# Substitutions in a minibinder against a Streptomyces TetR-like protein

The target is a TetR-like C-terminal domain-containing protein from Streptomyces.

Target sequence: MSTATLYRRWRSKEDLVVGTAVRWASDLGPQPDTGSLEGDLAVLLRDKAGTLQGPGGRLLHVLIGEAAHNEALARVLDTAIIQPVRDRAATVVRHAVDRGDIPPLKDSHVLADLVVGSMVSRLFLTPDAAHAGTTDGASSGEAAVRELLPFLLRALGAQPG

Starting minibinder sequence: MTKEEVEERLKELREEVKEFSKIAPESASKFYYALYNAFMTLAEFAESEEEYSIVNSIVKTFRKELRKAKKELQ

Co-folded model of the target and the binder:
Amino acid sequence: MSTATLYRRWRSKEDLVVGTAVRWASDLGPQPDTGSLEGDLAVLLRDKAGTLQGPGGRLLHVLIGEAAHNEALARVLDTAIIQPVRDRAATVVRHAVDRGDIPPLKDSHVLADLVVGSMVSRLFLTPDAAHAGTTDGASSGEAAVRELLPFLLRALGAQPG
Amino acid sequence: MTKEEVEERLKELREEVKEFSKIAPESASKFYYALYNAFMTLAEFAESEEEYSIVNSIVKTFRKELRKAKKELQ
Repeated sequence: MSTATLYRRWRSKEDLVVGTAVRWASDLGPQPDTGSLEGDLAVLLRDKAGTLQGPGGRLLHVLIGEAAHNEALARVLDTAIIQPVRDRAATVVRHAVDRGDIPPLKDSHVLADLVVGSMVSRLFLTPDAAHAGTTDGASSGEAAVRELLPFLLRALGAQPG
Repeated sequence: MTKEEVEERLKELREEVKEFSKIAPESASKFYYALYNAFMTLAEFAESEEEYSIVNSIVKTFRKELRKAKKELQ
């Protein structure tokens, strides 16, 4: 079932926002569990890139723009979309610390925010994201992994493999 | 693109985000500021001309979306 089906029954911006947010929160897949920080981040980046390349991603891009002047919408985007992804990223980081992939950290929430903010910035606000509807999601997802993963690994203190 | 060129573009973006936060609703300001701060942190870890170009591409898009949002507030 695709997010495009939800988009077709739009009655108002508020109705569409609520429906979209609930669907995306419900559509979060299994927590990445590849056994390494690099692998888990790659899965997370590819998964969100794939989600964001479809009609739901176009809708979210519009809604992010609308959030600039709509406080209720900004709160819904944060609560229903950003926070669930943040929680997944925080779990990835926590597992990496537990495995010894990176040193113990004083505040894993800061690092999770770095991961989430980087993903949102790269995937929603770049020329590649703006052109997502003309390319396949796998291609955009591989671009995101290639471009962001080295930065994220360095920022998190991971050792070169 | 050089590190110095990217740093200048980031300085320009910082000022635009600051100006936007003065006129935007509080929740919207917080949302955009969170994206900016995460991006700035990522940009500190760029190490090559290729990576600086990636950073610049993101800066350009962020500025475009921010200017559009600012125009709708005015």

All structures and binding outcomes here are computer predictions, not measurements.

## Step 1: Ala38Ile + Leu42Phe

When Ala38Ile + Leu42Phe is set against the starting design, the predicted advantage goes to the starting design. In the binder's second helix, Ala38 lies against target Gly117 and Leu42 against target Phe151. With both enlarged, the binder can no longer be placed reliably on the target. Glycine lets a neighboring helix approach closely, so crowding is a plausible cause, though neither substitution can be blamed alone. Both are dropped.

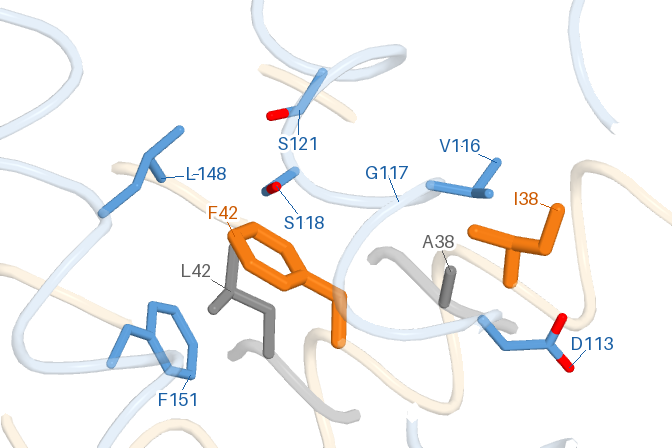
Ala38Ile + Leu42Phe, with old side chains in gray, new ones in orange, and target residues including Gly117 and Phe151 in blue. Each close-up shows one of several predicted models, with close polar atoms joined by dashes; only those that persist from model to model count as bonds in the text.

## Step 2: Ser27Phe

The Ser27Phe substitution is predicted to be about neutral for affinity. Ser27, early in helix 2, only grazes target Glu71, Ala74 and Arg75, whereas the ring rests on Ala68, Asn70, Glu71 and Ala74. Binder Phe39 also meets target Ser121, but helix 3 gives up contacts with target Leu125 and Thr126. Gains and losses appear to cancel, and Ser27 stays.

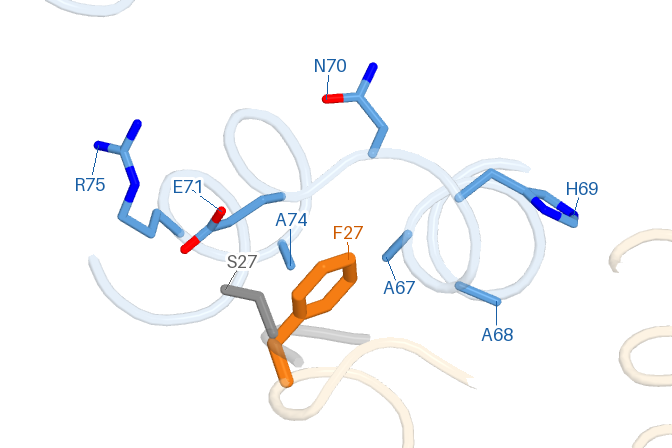
Ser27Phe beside target Ala68, Asn70, Glu71, Ala74 and Arg75.

## Step 3: Thr61Asn + Ala69Leu

The modelled complex bearing Thr61Asn + Ala69Leu is likely no tighter or looser than the starting one. In helix 3, binder Thr61 hydrogen-bonds to the backbone of target Leu125, and asparagine moves that bond to Phe124. Binder Leu69 packs against target Gly65 and Ala68, where alanine made little contact. Binder Glu65, however, loses its hold on target His61 and Leu125, which may offset the added packing. Neither substitution is kept.

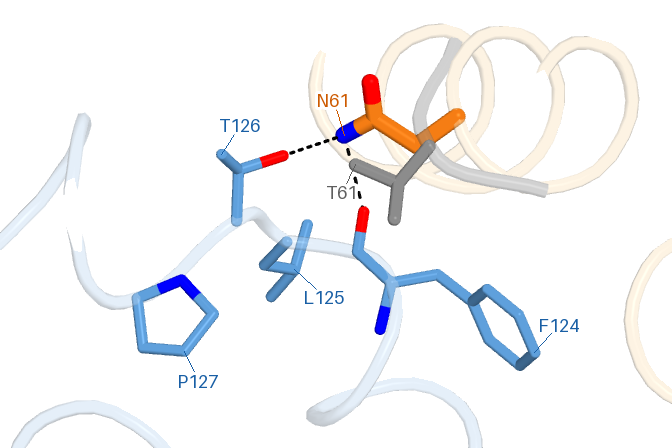
Thr61Asn beside target Phe124, Leu125 and Thr126.

## Step 4: Thr61Ile

Thr61Ile is expected to leave the binder holding the target less tightly. Isoleucine keeps threonine's branched shape but has no hydroxyl to offer the backbone of target Leu125, and the variant has no dependable bound structure. Since asparagine is tolerated in step 3, this position may prefer a polar side chain. Thr61 remains.

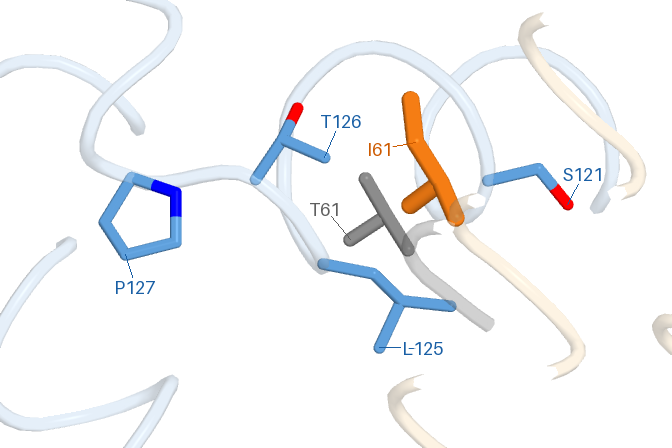
Thr61Ile beside target Ser121, Leu125 and Thr126.

## Step 5: Tyr32Phe

The binder carrying Tyr32Phe underperforms the starting design in predicted binding. Tyr32, in helix 2, rests on target Ala68 and hydrogen-bonds to the backbone of target Ile64. Phenylalanine lacks only the hydroxyl, yet the binder's placement becomes uncertain, which suggests that this bond helps anchor the helix. Tyrosine is retained.

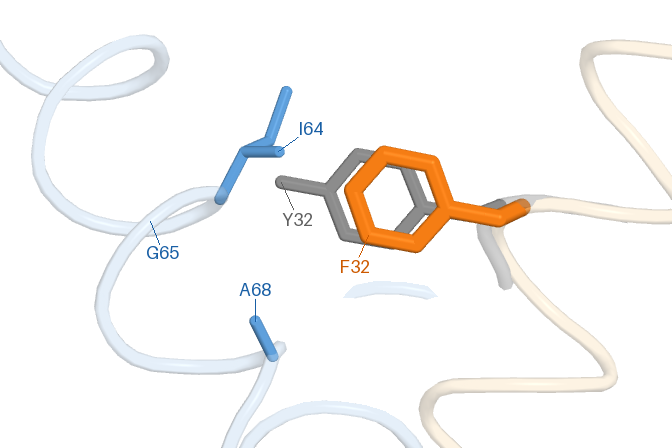
Tyr32Phe near target Ile64, Gly65 and Ala68.

## Step 6: Tyr32Leu

Tyr32Leu, within the binding region, disfavors computed binding. Leucine is hydrophobic but supplies neither the ring that lies on target Ala68 nor the hydroxyl that reaches Ile64, and no clear binding mode emerges. The missing hydroxyl is common to both replacements, so greasy packing alone seems insufficient. Tyr32 again stays.

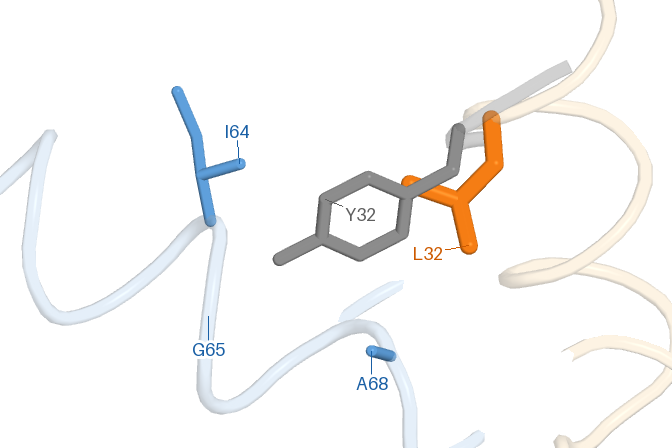
Tyr32Leu near target Ile64, Gly65 and Ala68.

## Step 7: Glu26Ala + Phe31Leu

Glu26Ala + Phe31Leu versus the starting design is a predicted tie. In helix 2, the backbone of Glu26 hydrogen-bonds to target Glu71, and Phe31 packs against target Ile64 and Ile82. The smaller replacements only brush the target. Neighbors may compensate: binder Tyr32 gains packing on target Ile64, and helix 3 trades some contacts for others around target Phe124 and Leu125. The pair is not carried forward.

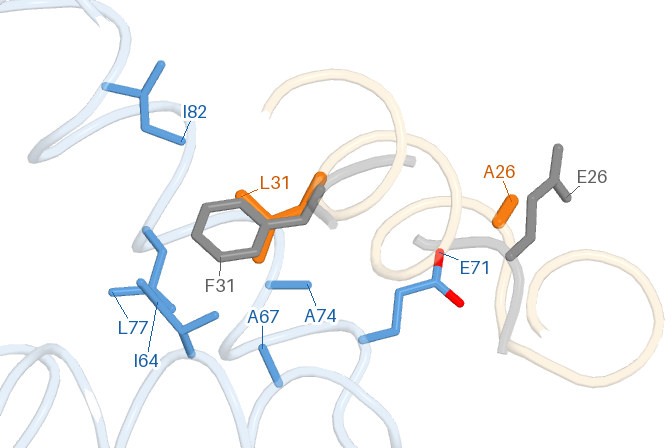
Glu26Ala + Phe31Leu with target Ile64, Ala67, Glu71, Leu77 and Ile82.

## Step 8: Leu42Tyr + Phe45Trp

The Leu42Tyr + Phe45Trp pair reduces predicted affinity. Toward the end of helix 2, Leu42 contacts target Phe151, while Phe45 lies on target Arg154 and Ala155 and bonds to Arg154 through its backbone. The variant cannot be positioned with confidence. This patch may lack room for larger aromatics, although the two effects are not separated. Both substitutions are discarded.

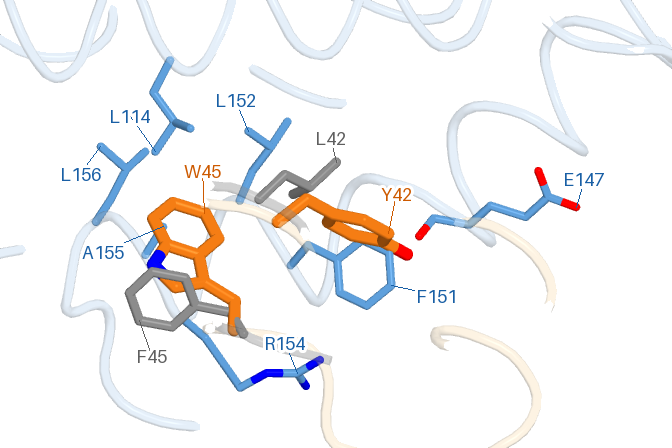
Leu42Tyr + Phe45Trp laid onto the earlier design's pose, near target Leu114, Phe151, Arg154 and Ala155.

## Step 9: Pro25Ala + Ala38Gln

With Pro25Ala + Ala38Gln, the modelled complex is likely looser than the starting one. Pro25, in the loop before helix 2, touches target His69 and Glu71, and Ala38 faces target Gly117. The new contacts are too uncertain to describe. As in step 1, a larger residue 38 may crowd the target helix, but a second substitution again clouds the inference. Neither is kept.

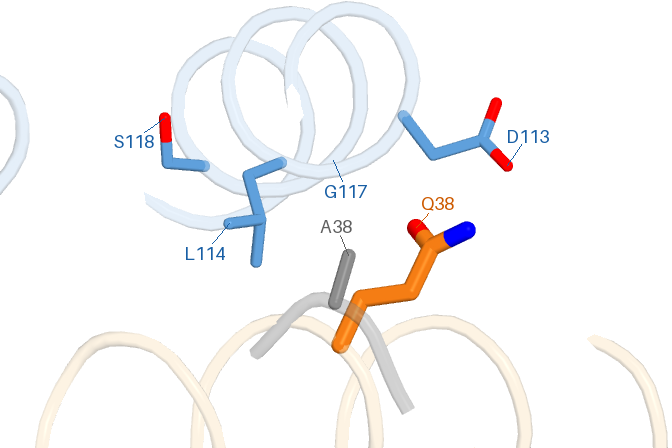
Ala38Gln opposite target Asp113, Leu114, Gly117 and Ser118.

## Step 10: Phe62His + Glu65Asp

Phe62His + Glu65Asp probably loosens binding, according to the prediction. Both original helix 3 residues pack against target Leu125, and Glu65 also hydrogen-bonds to target His61. Histidine is a more polar partner for leucine, and aspartate has a shorter reach than glutamate. Either could matter, but there is no trustworthy bound structure to decide between them. The starting design remains the best design so far.

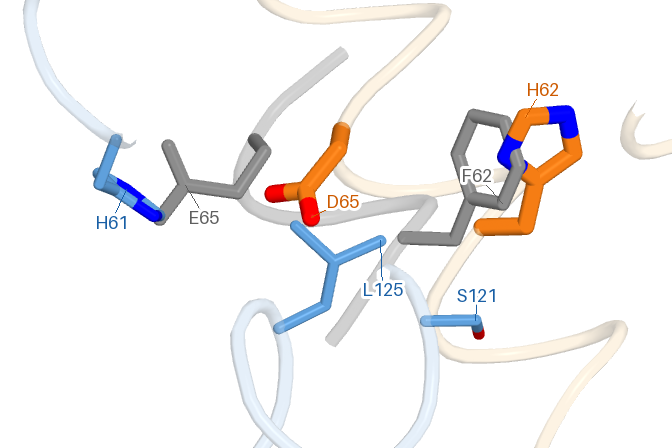
Phe62His + Glu65Asp with target His61, Ser121 and Leu125.

## Step 11: Ala28Ser

The binder carrying Ala28Ser outperforms the starting design in predicted binding. Near the start of helix 2, serine preserves alanine's packing on target Ala68 and adds hydrogen bonds to the backbone of Ala67 and Ala68. A small hydroxyl apparently suits these exposed backbone groups. Binder Phe31 and Phe39 also gain contacts with target Asp78 and Ser121, respectively, while helix 3 loses some with target Leu125 and Thr126. Ala28Ser is carried forward.

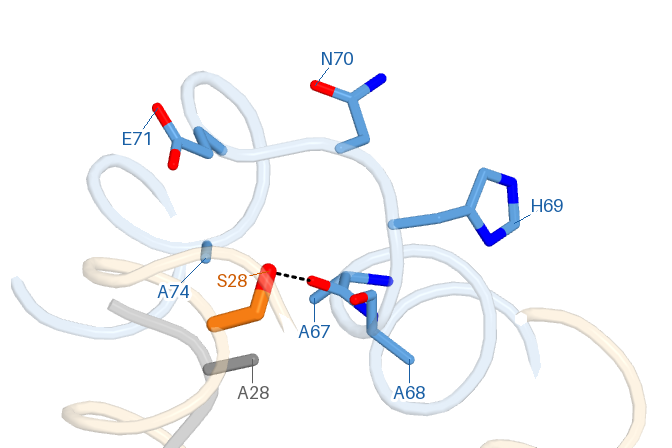
Ala28Ser beside target Ala67, Ala68 and His69.

## Step 12: Pro25Thr + Phe45Val

Pro25Thr + Phe45Val favors computed binding over the best design so far. Pro25 at this stage packs only against target Glu71. Threonine lies along target Ala68 through Glu71 and hydrogen-bonds to the backbone of Ala67. It also forms a main-chain bond with Ala68, plausibly using the amide hydrogen that proline lacks. Binder Ser28 loses its bonds to those same residues, so Thr25 appears to take over its role.

At the far end of helix 2, Val45 keeps the contacts with target Arg154 and Ala155 and adds Phe151. Either substitution could account for the gain, and both are kept.

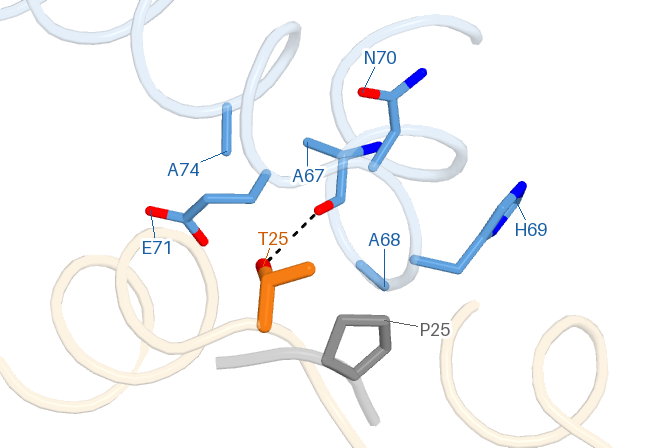
Pro25Thr beside target Ala67, Ala68, His69, Asn70 and Glu71.

## Step 13: Leu42Lys

Between Leu42Lys and the best design so far, the predicted advantage lies heavily with the latter. Leu42 now sits against target Leu114 and Phe151, and the lysine variant finds no well-defined position. Burying a charge among these nonpolar side chains would strip it of water without supplying a partner, a likely reason for the large loss. Leu42 stays.

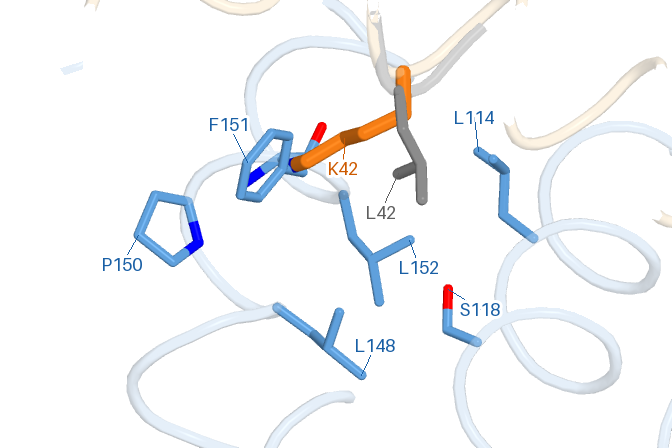
Leu42Lys laid onto the earlier design's pose, near target Leu114, Leu148 and Phe151.

## Step 14: Leu35Arg

The Leu35Arg substitution greatly enhances predicted affinity. Midway along helix 2, Leu35 packs only against target Gly117 in the best design so far. Arginine covers both Gly117 and Val120 and hydrogen-bonds to target Ser121. Its long stem seems to do leucine's packing while its polar tip reaches a partner that leucine cannot bond to. The gain comes even though binder Glu65 loses contact with target His61. Arg35 is adopted.

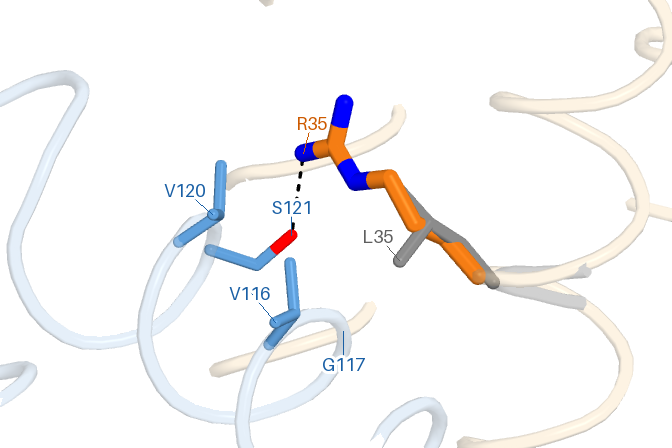
Leu35Arg opposite target Val116, Gly117, Val120 and Ser121.

## Step 15: Ser29Val + Ile58Leu

The modelled complex with Ser29Val + Ile58Leu is likely about as tight as that of the best design so far. Position 29, in helix 2, makes no lasting target contact as either residue. In helix 3, Leu58 keeps isoleucine's contact with target Arg122 and adds Ser118 and Ser121, while binder Leu42 gains packing on target Leu114. The extra contacts bring no evident benefit, and the pair is set aside.

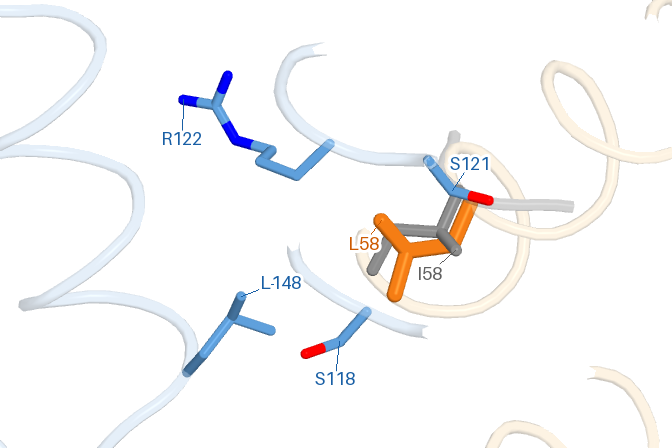
Ile58Leu, from the paired substitution, with target Ser118, Ser121 and Arg122.

## Step 16: Ile58Leu

Ile58Leu alone is expected to leave binding about as tight as before. It makes the same added contacts with target Ser118 and Ser121, so Ser29Val was probably not masking a gain. Leucine and isoleucine are alike in size and polarity, and nonpolar contact with serines may be worth little. Ile58 remains.

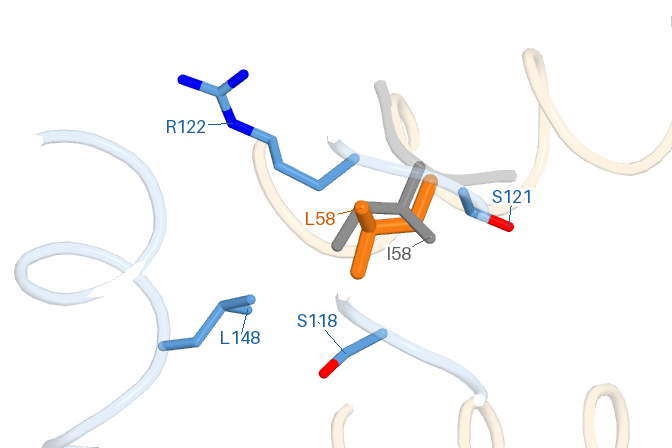
Ile58Leu with target Ser118, Ser121, Arg122 and Leu148.

## Step 17: Ile58Arg

The binder carrying Ile58Arg falls short of the best design so far in predicted binding. Arginine forms a salt bridge with target Glu147, but it also brings a positive charge close to target Arg122, against which isoleucine simply packs. Nearby contacts shift, and binder Arg35 loses its packing on target Gly117. Repulsion and rearrangement may together outweigh the salt bridge. The substitution is dropped.

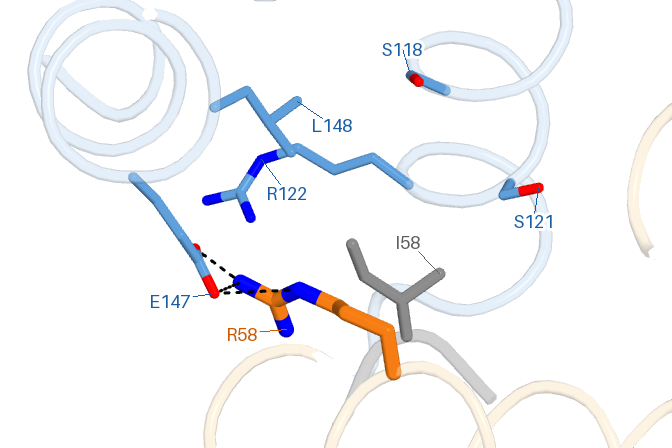
Ile58Arg with target Ser121, Arg122 and Glu147.

## Step 18: Arg35Glu

Arg35Glu, in the middle of the binding region, strongly disfavors computed binding. Glutamate still touches target Gly117 and hydrogen-bonds to its backbone, but the packing on Val120 and the bond to Ser121 are gone. A new bond from binder Ser57 to target Arg122 does not make up the difference. Length and charge change together, so either may explain the preference for arginine, which stays.

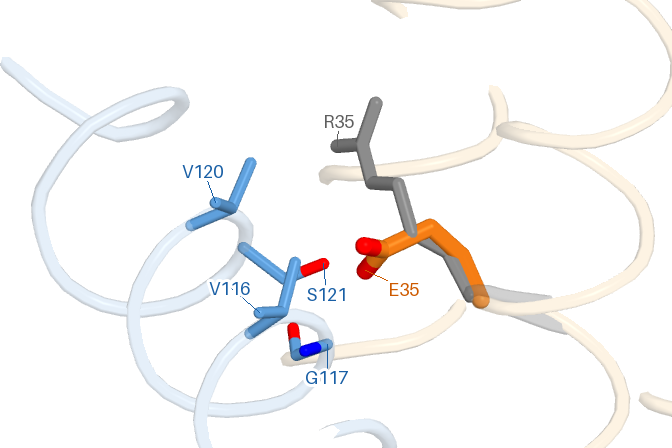
Arg35Glu opposite target Val116, Gly117, Val120 and Ser121.

## The final design

The best design overall is the one from step 14, carrying Pro25Thr + Ala28Ser + Leu35Arg + Phe45Val. It is predicted to bind far better than the starting design, and its interface is modelled with confidence.

Final sequence: MTKEEVEERLKELREEVKEFSKIATESSSKFYYARYNAFMTLAEVAESEEEYSIVNSIVKTFRKELRKAKKELQ

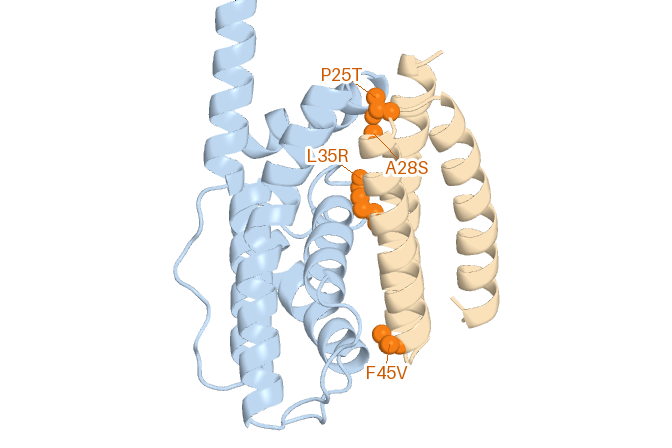
The final complex, with the target in pale blue, the binder in pale orange, and the side chains from Pro25Thr + Ala28Ser + Leu35Arg + Phe45Val as orange spheres.

## What this target wants from a binder

The predictions favor hydrogen bonds to the target's backbone between Ile64 and Ala68. On the binder, this means tyrosine at 32 and small hydroxyl-bearing residues around the start of helix 2. Ser28 helps on its own, and Thr25, tested only alongside Val45, holds the bonds to target Ala67 and Ala68 in the final design.

At the center, the strongest predicted gain comes from binder Arg35, which spans target Gly117 and Val120 and bonds to Ser121. Farther along, the predictions favor a small residue at 38 and moderate aliphatic ones at 42 and 45, facing target Leu114 and Phe151, although most of that evidence comes from paired substitutions. Binder Glu47 and Glu51 form salt bridges with target Arg154 but are never varied. In helix 3, isoleucine or leucine serves at 58, and a polar residue appears preferable at 61.

The predictions argue most strongly against lysine at 42 and glutamate at 35. They also disfavor removing the Tyr32 hydroxyl, placing isoleucine at 61, setting an arginine beside target Arg122, combining Phe62His + Glu65Asp, and the pairs that add bulk at 38, 42 or 45. Extra packing alone, as with Phe27 or Leu58, brings no predicted gain.